Minibinder variants against a PTS IIA component

The target is the PTS system lactose/cellobiose-specific IIA component from Bacillota.

Target sequence: MEGMEEISFKIIAAVGEAKSLIMSAIGLANEKRFAEAKEQLAEAKEKFVVAHNAHFEMIQKEASGEQVELGLLLVHAEDQLMTTSLLHDMAGKMVEMYEKMYELHDEKGA

Starting minibinder, 81 residues: SVLRNNLRPLVAKLEAMTPEEIAKADAETVADLQKVVDDGEAAGEANSDLYKWAKFAARVGKFGRLNAKELKYVLLDIANS

Folding the sequences together gives this model.
């Protein structure tokens, strides 16, 4: 069914963009650009809203008994969503860790 | 594979575009992707998962339901899977 292909690709696209923003946020934190890093993580979270909305539509359509070939693409999309969601959580911790690391460094150097 | 070897340059082209360029690239990207799909079929790769996914992406893009920016991320994903 074309709807399942579209839903799967919408998830993959939103997740891909979120991953790019997440990796950028980590880089920004390493450069002490913490406000920008947090903005990137917030923007990445907005992409997850898009992916979750597509996922909800998929649940409603999945009750129709979709074919196996479409199911493999959907499984792939869900794997990307779940792994990138974890990456987002870990990146948030990494930004906090960089922030504390540089705070401690700056206090000792003062 | 012919499919993977031809998808990577297409992704690279999309990654090099400015936001203004990619916003105008929908029709060109769909045409480029369709060419990659057709060449993959001609090379005997029609039974691969990569071919099936690329063909599905081309179809969804042709109907205007994936734009060039979305296709960039989709193609990056399936080319590296």
């Amino acid at each position: 069914m074309e709807g399942m292909e579209e839903i799967s690709f919408k998830i993959i696209a939103a997740v891909g963009e979120a991953k790019s923003l997440i990796m950028s946020a980590i880089g920004l934190a390493n450069e002490k650009r913490f406000a920008e890093a947090k903005e990137q993580l917030a923007e990445a979270k907005e992409k997850f809203v898009v992916a979750h909305n597509a996922h909800f539509e998929m649940i409603q359509k999945e009750a129709s008994g979709e074919q196996v070939e479409l199911g493999l693409l959907l499984v792939h999309a869900e794997d990307q969503l779940m792994t990138t969601s974890l990456l987002h959580d870990m990146a948030g911790k990494m930004v906090e860790m960089y922030e504390k690391m540089y705070e401690l460094h700056d206090e000792k150097g003062a | 594979s012919v499919l993977r070897n031809n998808l990577r340059p297409l992704v690279a082209k999309l990654e090099a575009m400015t936001p203004e360029e990619i916003a105008k690239a929908d029709a060109e990207t769909v045409a480029d992707l369709q060419k990659v799909v057709d060449d993959g079929e001609a090379a005997g790769e029609a039974n691969s998962d990569l071919y099936k996914w690329a063909k599905f992406a081309a179809r969804v893009g042709k109907f205007g339901r994936l734009n060039a920016k979305e296709l960039k991320y989709v193609l990056l994903d399936i080319a590296n899977s």

All complex structures here are predicted, and their effects on binding are computed rather than measured.

Step 1. D77H in the starting design gives a large predicted loss. In helix 4 of the binder, D77 rests against target I12 and H76 and hydrogen bonds to that histidine. The variant cannot be placed reliably on the target, so its contacts are unknown. A bulkier, mostly neutral ring may be a poor stand-in for the short carboxylate as a partner for target H76.

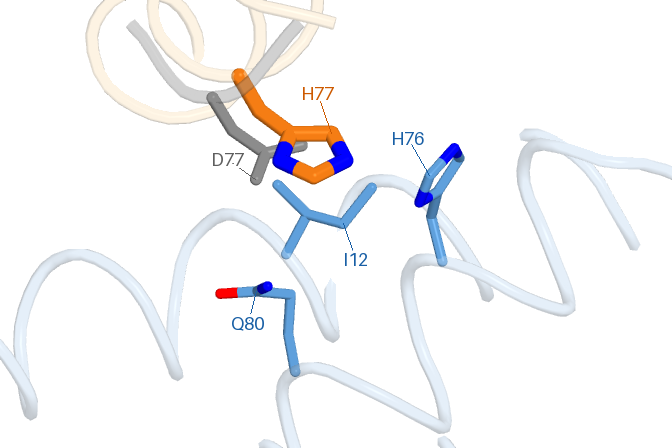
D77H beside target I12, H76 and Q80, with the old side chain in gray, the new one in orange and target residues in blue. The close-ups each come from a single predicted structure, whose polar contacts are dashed; a bond that most other predictions lack is treated as absent in the text.

Step 2. D77M is predicted to weaken binding sharply, again leaving the binding mode unresolved. Methionine could in principle suit target I12, but it is a much weaker hydrogen-bond acceptor than aspartate. Together, the two substitutions suggest that the polar link to target H76 matters more here than added bulk.

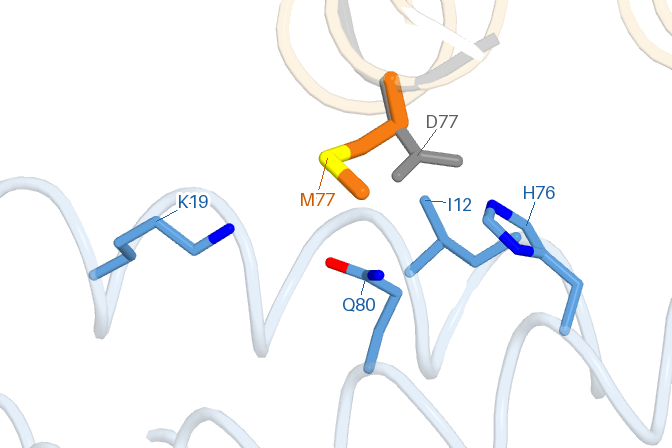
D77M, laid onto the parent's pose, with target I12, K19, H76 and Q80.

Step 3. F56Y+E70W is computed to be unfavorable. In the parent, F56 of helix 3 touches target E5 and F9, while E70 of helix 4 lies against target K10 and A13 and forms a salt bridge with the lysine. Tryptophan cannot keep that charge pair, and tyrosine adds a hydroxyl to accommodate. The variant has no dependable model, and either change could be responsible.

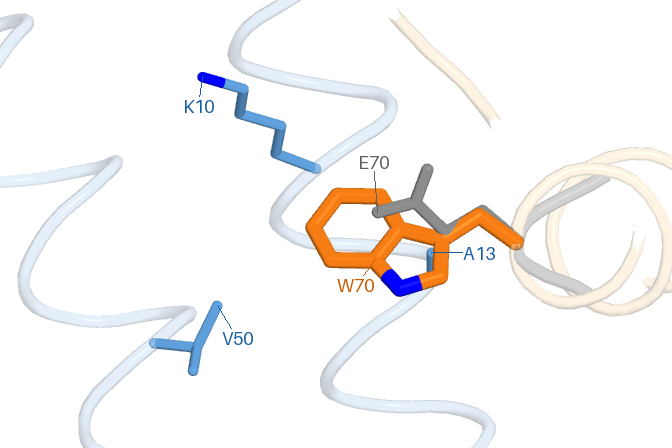
E70W with target K10, A13 and V50.

Step 4. W53G+E70Q brings a predicted loss. Binder W53, in helix 3, covers target L73 and H76. Glycine removes that side chain and tends to destabilize helices, while glutamine at 70 gives up the charge that pairs with target K10. Both are plausible costs, but the variant's placement is too uncertain to show what happens.

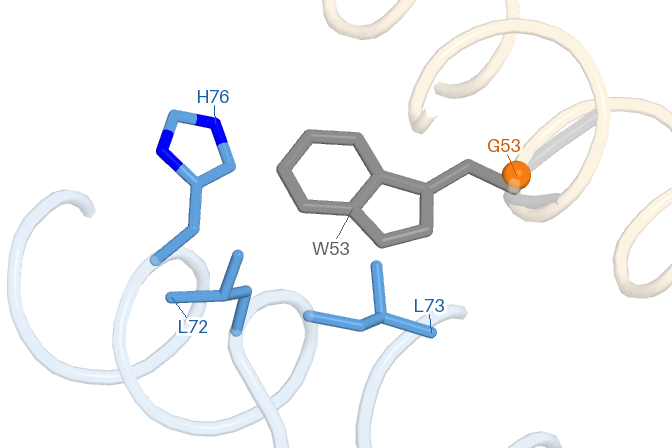
W53G with target L72, L73 and H76.

Step 5. For K52N+L66E the predicted loss is large. Binder K52 has no consistent contact with the target, whereas L66, in the loop between helices 3 and 4, sits against target F9 and K10. A carboxylate next to a phenyl ring would be costly to bury, making L66E the likelier cause. It is not tested alone, however, and no trustworthy complex emerges.

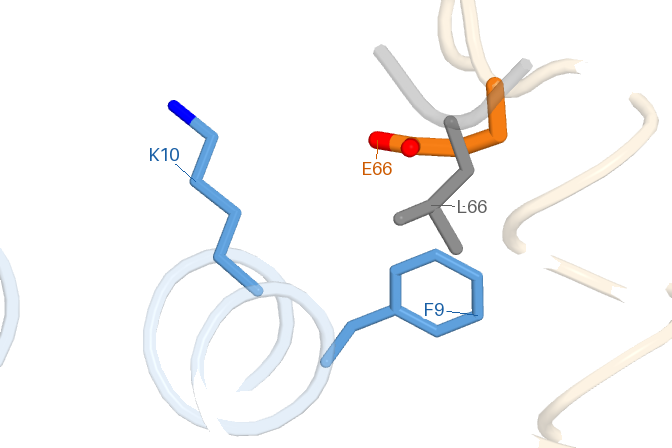
L66E with target F9 and K10.

Step 6. V74L+D77H is computed to be strongly unfavorable. The parent's V74, in helix 4, meets target F9 and A13, a turn away from the contact between D77 and target H76. The variant finds no well-defined position on the target. Since D77H alone already gives a large loss, this step says little about leucine at 74, except that it offers no rescue.

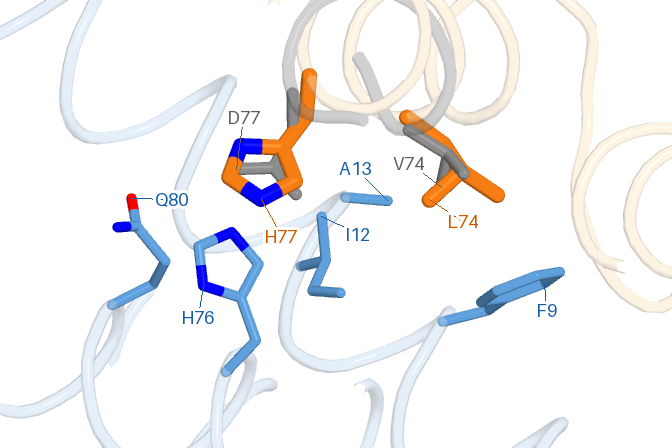
V74L+D77H with target F9, I12, A13, H76 and Q80.

Step 7. A57I is predicted to weaken binding. Binder A57 presents its methyl group from helix 3 to target F9. The larger, branched isoleucine may not fit where the helix comes so close to the ring, although there is no reliable structure of the variant to confirm crowding.

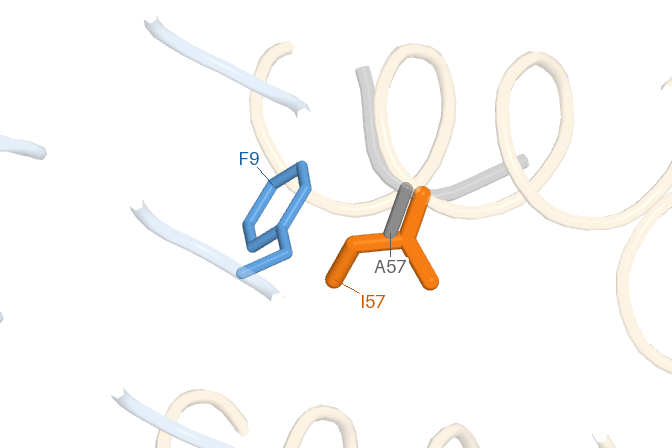
A57I with target F9.

Step 8. W53I+E70Q leaves predicted binding about the same, and the starting design remains the parent. I53 touches target F9 instead of L73 and H76, and Q70 keeps target A13 but loses the salt bridge to K10. Binder R65 and L66 also let go of target K10, and binder S81 loses its hydrogen bond to target H76. The contacts do not readily explain why so much is tolerated. Because step 4 shares E70Q, isoleucine appears preferable to glycine at 53.

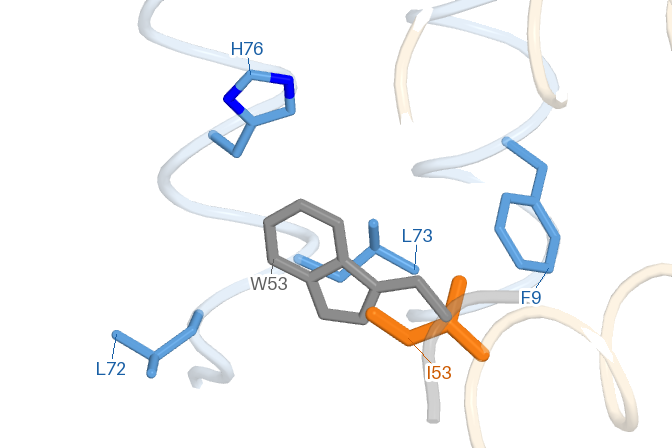
W53I with target F9, L72, L73 and H76.

Step 9. L66Q results in a predicted loss. A polar amide replaces the hydrocarbon that lies against target F9 and K10, and the modelled complex becomes uncertain. This single substitution suggests that the loop position prefers a nonpolar side chain even when the alternative carries no charge.

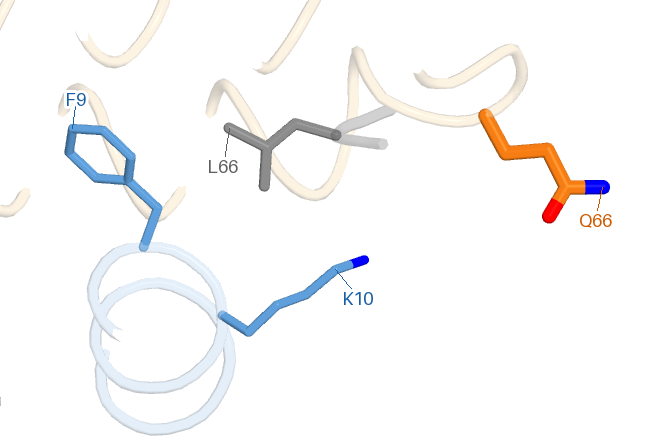
L66Q, laid onto the parent's pose, with target F9 and K10.

Step 10. L66F+L76R gives a large predicted gain and becomes the parent. F66 retains the contacts with target F9 and K10 and extends to E6. In helix 4, where L76 has no lasting contact, R76 hydrogen bonds to target S20 and the backbone of target G16, lengthening the interface. Elsewhere, binder F56 takes over from V60 against target E6, and binder K69 settles against target E17. There are possible costs too: binder W53 loses target H76, and binder R65 loses its backbone hydrogen bond to target K10 while their positive charges come close. This step alone cannot divide the credit between the substitutions.

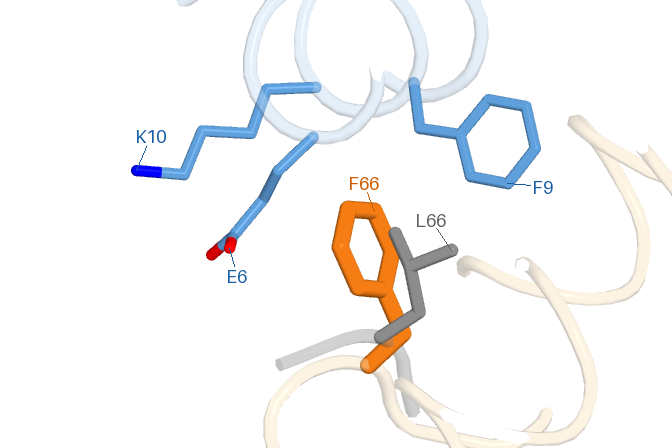
L66F with target E6, F9 and K10.

Step 11. F56Q+F66K is predicted to weaken binding greatly. In the parent, F56 touches target E2, E5, E6 and F9, and F66 touches target E6, F9 and K10. Making both polar probably strips nonpolar cover from target F9, and the new lysine may also repel target K10. No credible arrangement of the complex is available to check either idea.

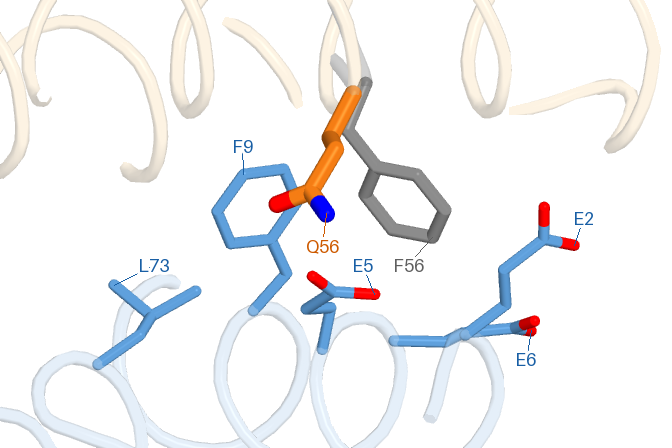
F56Q, laid onto the parent's pose, with target E2, E5, E6, F9 and L73.

Step 12. D49I+F56A is computed to be favorable, and both substitutions are carried forward. In helix 3, D49 only grazes target L72, whereas I49 makes a proper hydrophobic contact with it. A56 gives up target E2 and E6 but still meets E5 and F9. Nearby, binder W53 regains target H76, R59 forms a salt bridge with target E5, and V60 reaches target F9, although K69 eases away from target E17. The new contact at 49, the smaller residue at 56, or both may help helix 3 seat better.

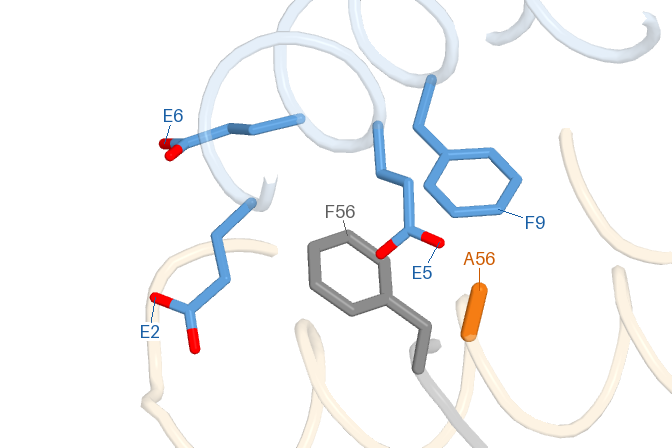
F56A with target E2, E5, E6 and F9.

Step 13. F66L yields a predicted gain, so the new parent has leucine at 66 again. L66 loses target E6 but keeps F9 and K10. Its neighbors recover their hold on target K10: R65 through a backbone hydrogen bond, and E70 through close contact and a salt bridge. The smaller side chain seems to leave room for these interactions. This also points to L76R as the source of the gain in step 10, though helix 3 has changed in between.

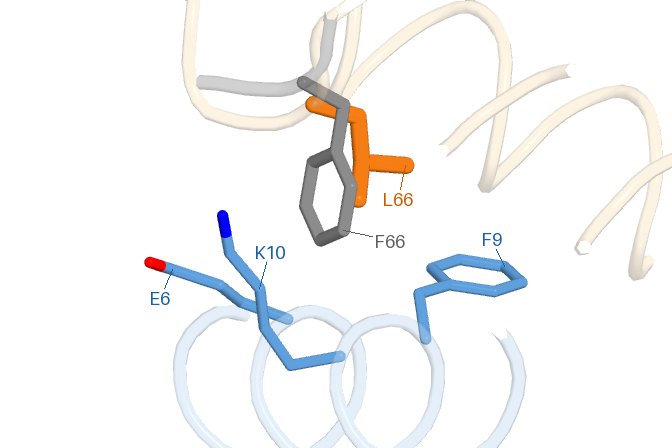
F66L with target E6, F9 and K10.

Step 14. W53I on its own is computed to be unfavorable. The parent's tryptophan spans target L72, L73 and H76, while isoleucine keeps only L73 from that patch and picks up target F9. The broad indole probably covers this surface better. The neutral result in step 8 involves E70Q and a parent whose W53 does not reach target L72, so the value of tryptophan may depend on its surroundings.

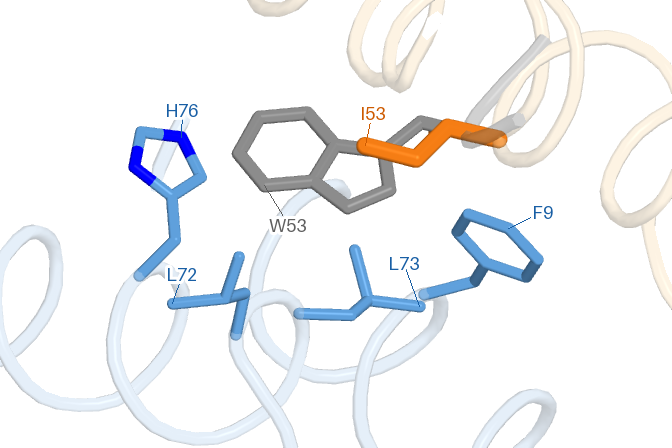
W53I with target F9, L72, L73 and H76.

Step 15. V74I+R76S makes no appreciable difference to predicted binding and is not kept. I74 holds target F9 and A13 but loses the valine's contact with I12, and S76 makes neither of the arginine's hydrogen bonds to target G16 and S20. The contacts do not account for the even result. Isoleucine may compensate in some unseen way, or those hydrogen bonds may matter less than step 10 suggests, with removal of L76 supplying part of that gain.

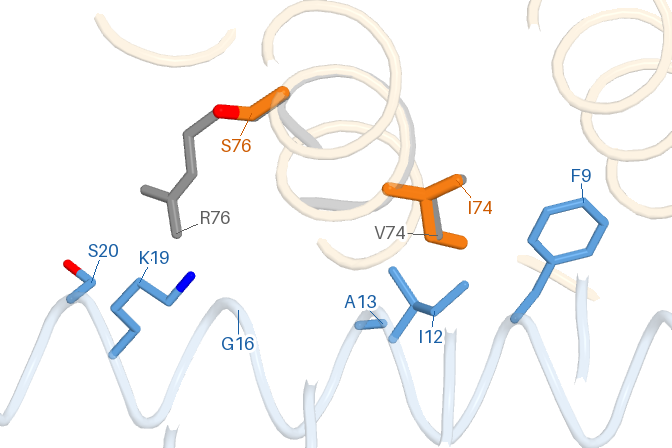
V74I+R76S with target F9, I12, A13, G16, K19 and S20.

Step 16. A large predicted loss follows from I49F+Y73R. F49 still touches target L72, and R73 in helix 4 lies over target A13, G16 and E17 as the tyrosine does, but binder R76 loses its hydrogen bonds to target G16 and S20. A flat ring may suit the shallow alanine and glycine surface better than a flexible charged chain, and R73 may repel its neighbor R76. Given step 15, the lost hydrogen bonds are unlikely to be the whole explanation, and F49 could contribute.

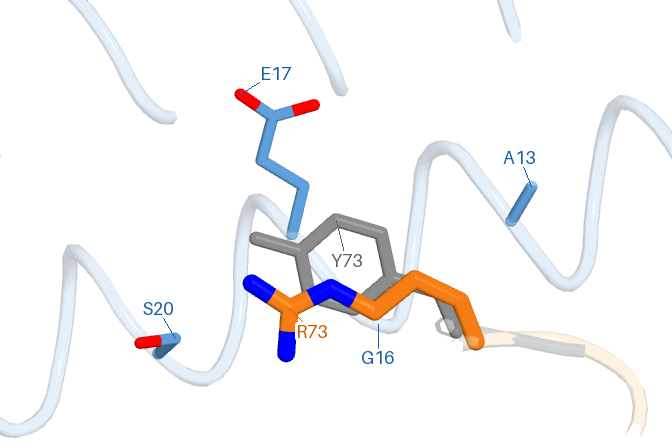
Y73R with target A13, G16, E17 and S20.

Step 17. R65S is computed to be neutral, and the parent stays. Serine at this loop position loses the salt bridge to target E6 but still touches that residue and preserves the backbone hydrogen bond to target K10. The charge pair therefore looks dispensable, perhaps because water competes for it, while the backbone interaction does not require arginine.

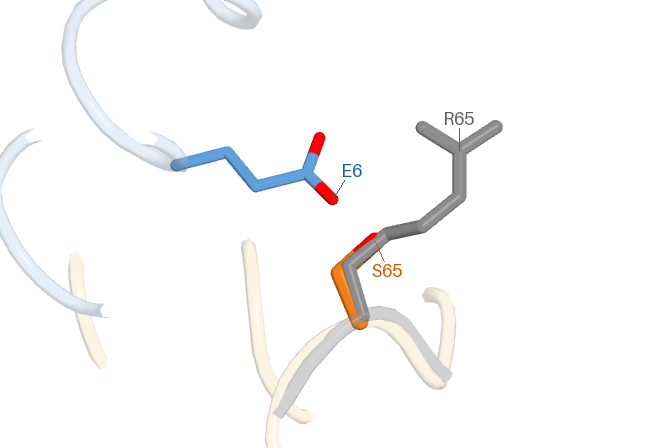
R65S with target E6.

Step 18. With A56Q, predicted binding is essentially unchanged, and alanine is retained. In the current parent A56 touches only target F9. Glutamine keeps that contact and reaches target E5, to which it hydrogen bonds. The added bond may merely repay the cost of ordering and partly desolvating a longer side chain.

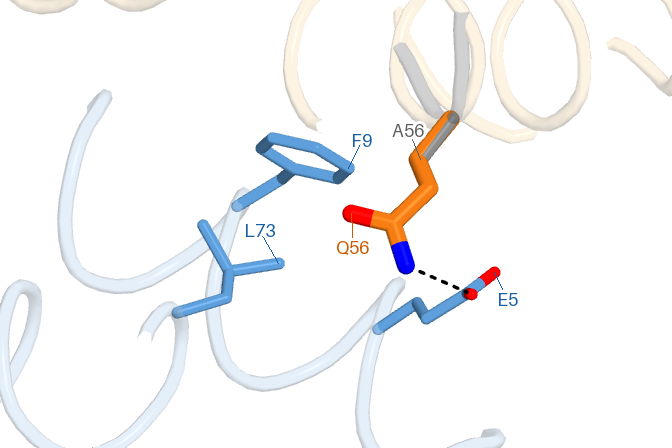
A56Q with target E5, F9 and L73.

Step 19. L66Y is predicted to weaken binding severely. Tyrosine keeps target F9 and K10, adds E6, and hydrogen bonds to the target backbone at E6 and K10. In exchange, target K10 loses its backbone hydrogen bond from binder R65 and both its contact and salt bridge with binder E70. The same interactions are absent with phenylalanine at 66, suggesting that an aromatic ring here disturbs more than it contributes.

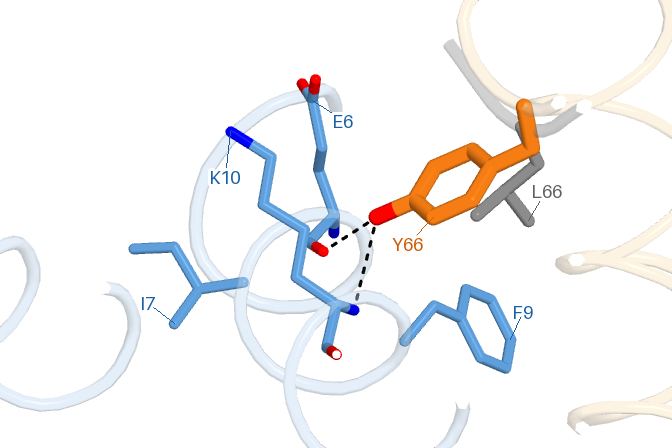
L66Y with target E6, I7, F9 and K10.

The best design overall is the variant from step 13, which differs from the start by D49I+F56A+L76R. It shows a large predicted gain over the starting design, and its interface is modelled with confidence.

Final sequence: SVLRNNLRPLVAKLEAMTPEEIAKADAETVADLQKVVDDGEAAGEANSILYKWAKAAARVGKFGRLNAKELKYVLRDIANS

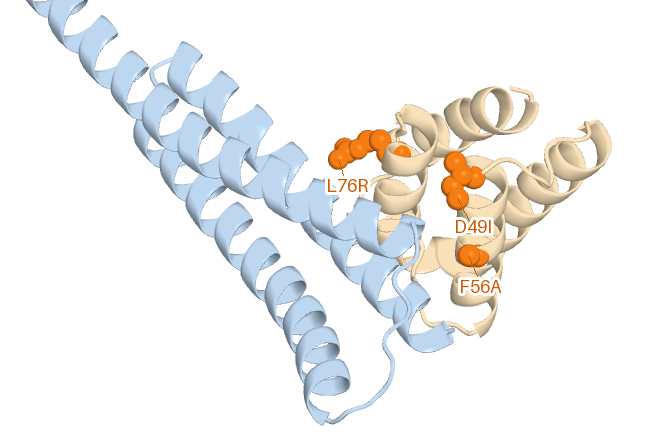
The whole final complex, with the target in pale blue, the binder in pale orange and side chains that differ from the start as orange spheres.

The predictions favor a binder that surrounds target F9 with compact nonpolar side chains, here A56, A57, V60, L66 and V74. Position 57 does better with alanine than isoleucine, whereas 56 also accepts glutamine. Leucine is the best residue tried at 66: polar replacements accompany predicted losses, and aromatic rings appear to disrupt the hold of binder E70 and the residue 65 backbone on target K10. The arginine side chain at 65 is optional.

Against target L72, L73 and H76, the favored arrangement has tryptophan at binder position 53, isoleucine at 49 and aspartate at 77, although I49 is never tested alone. Histidine and methionine at 77 are among the clearest things to avoid, probably because they cannot reproduce the aspartate's hydrogen bond. Along target A13 to S20, the best design uses K69 to pair with target E17, Y73 as a flat cover, and a polar residue at 76, where arginine serves and serine is tolerated alongside V74I. The I49F+Y73R pair is strongly disfavored. Extra contacts alone do not ensure stronger predicted binding, especially when a larger side chain makes them at its neighbors' expense.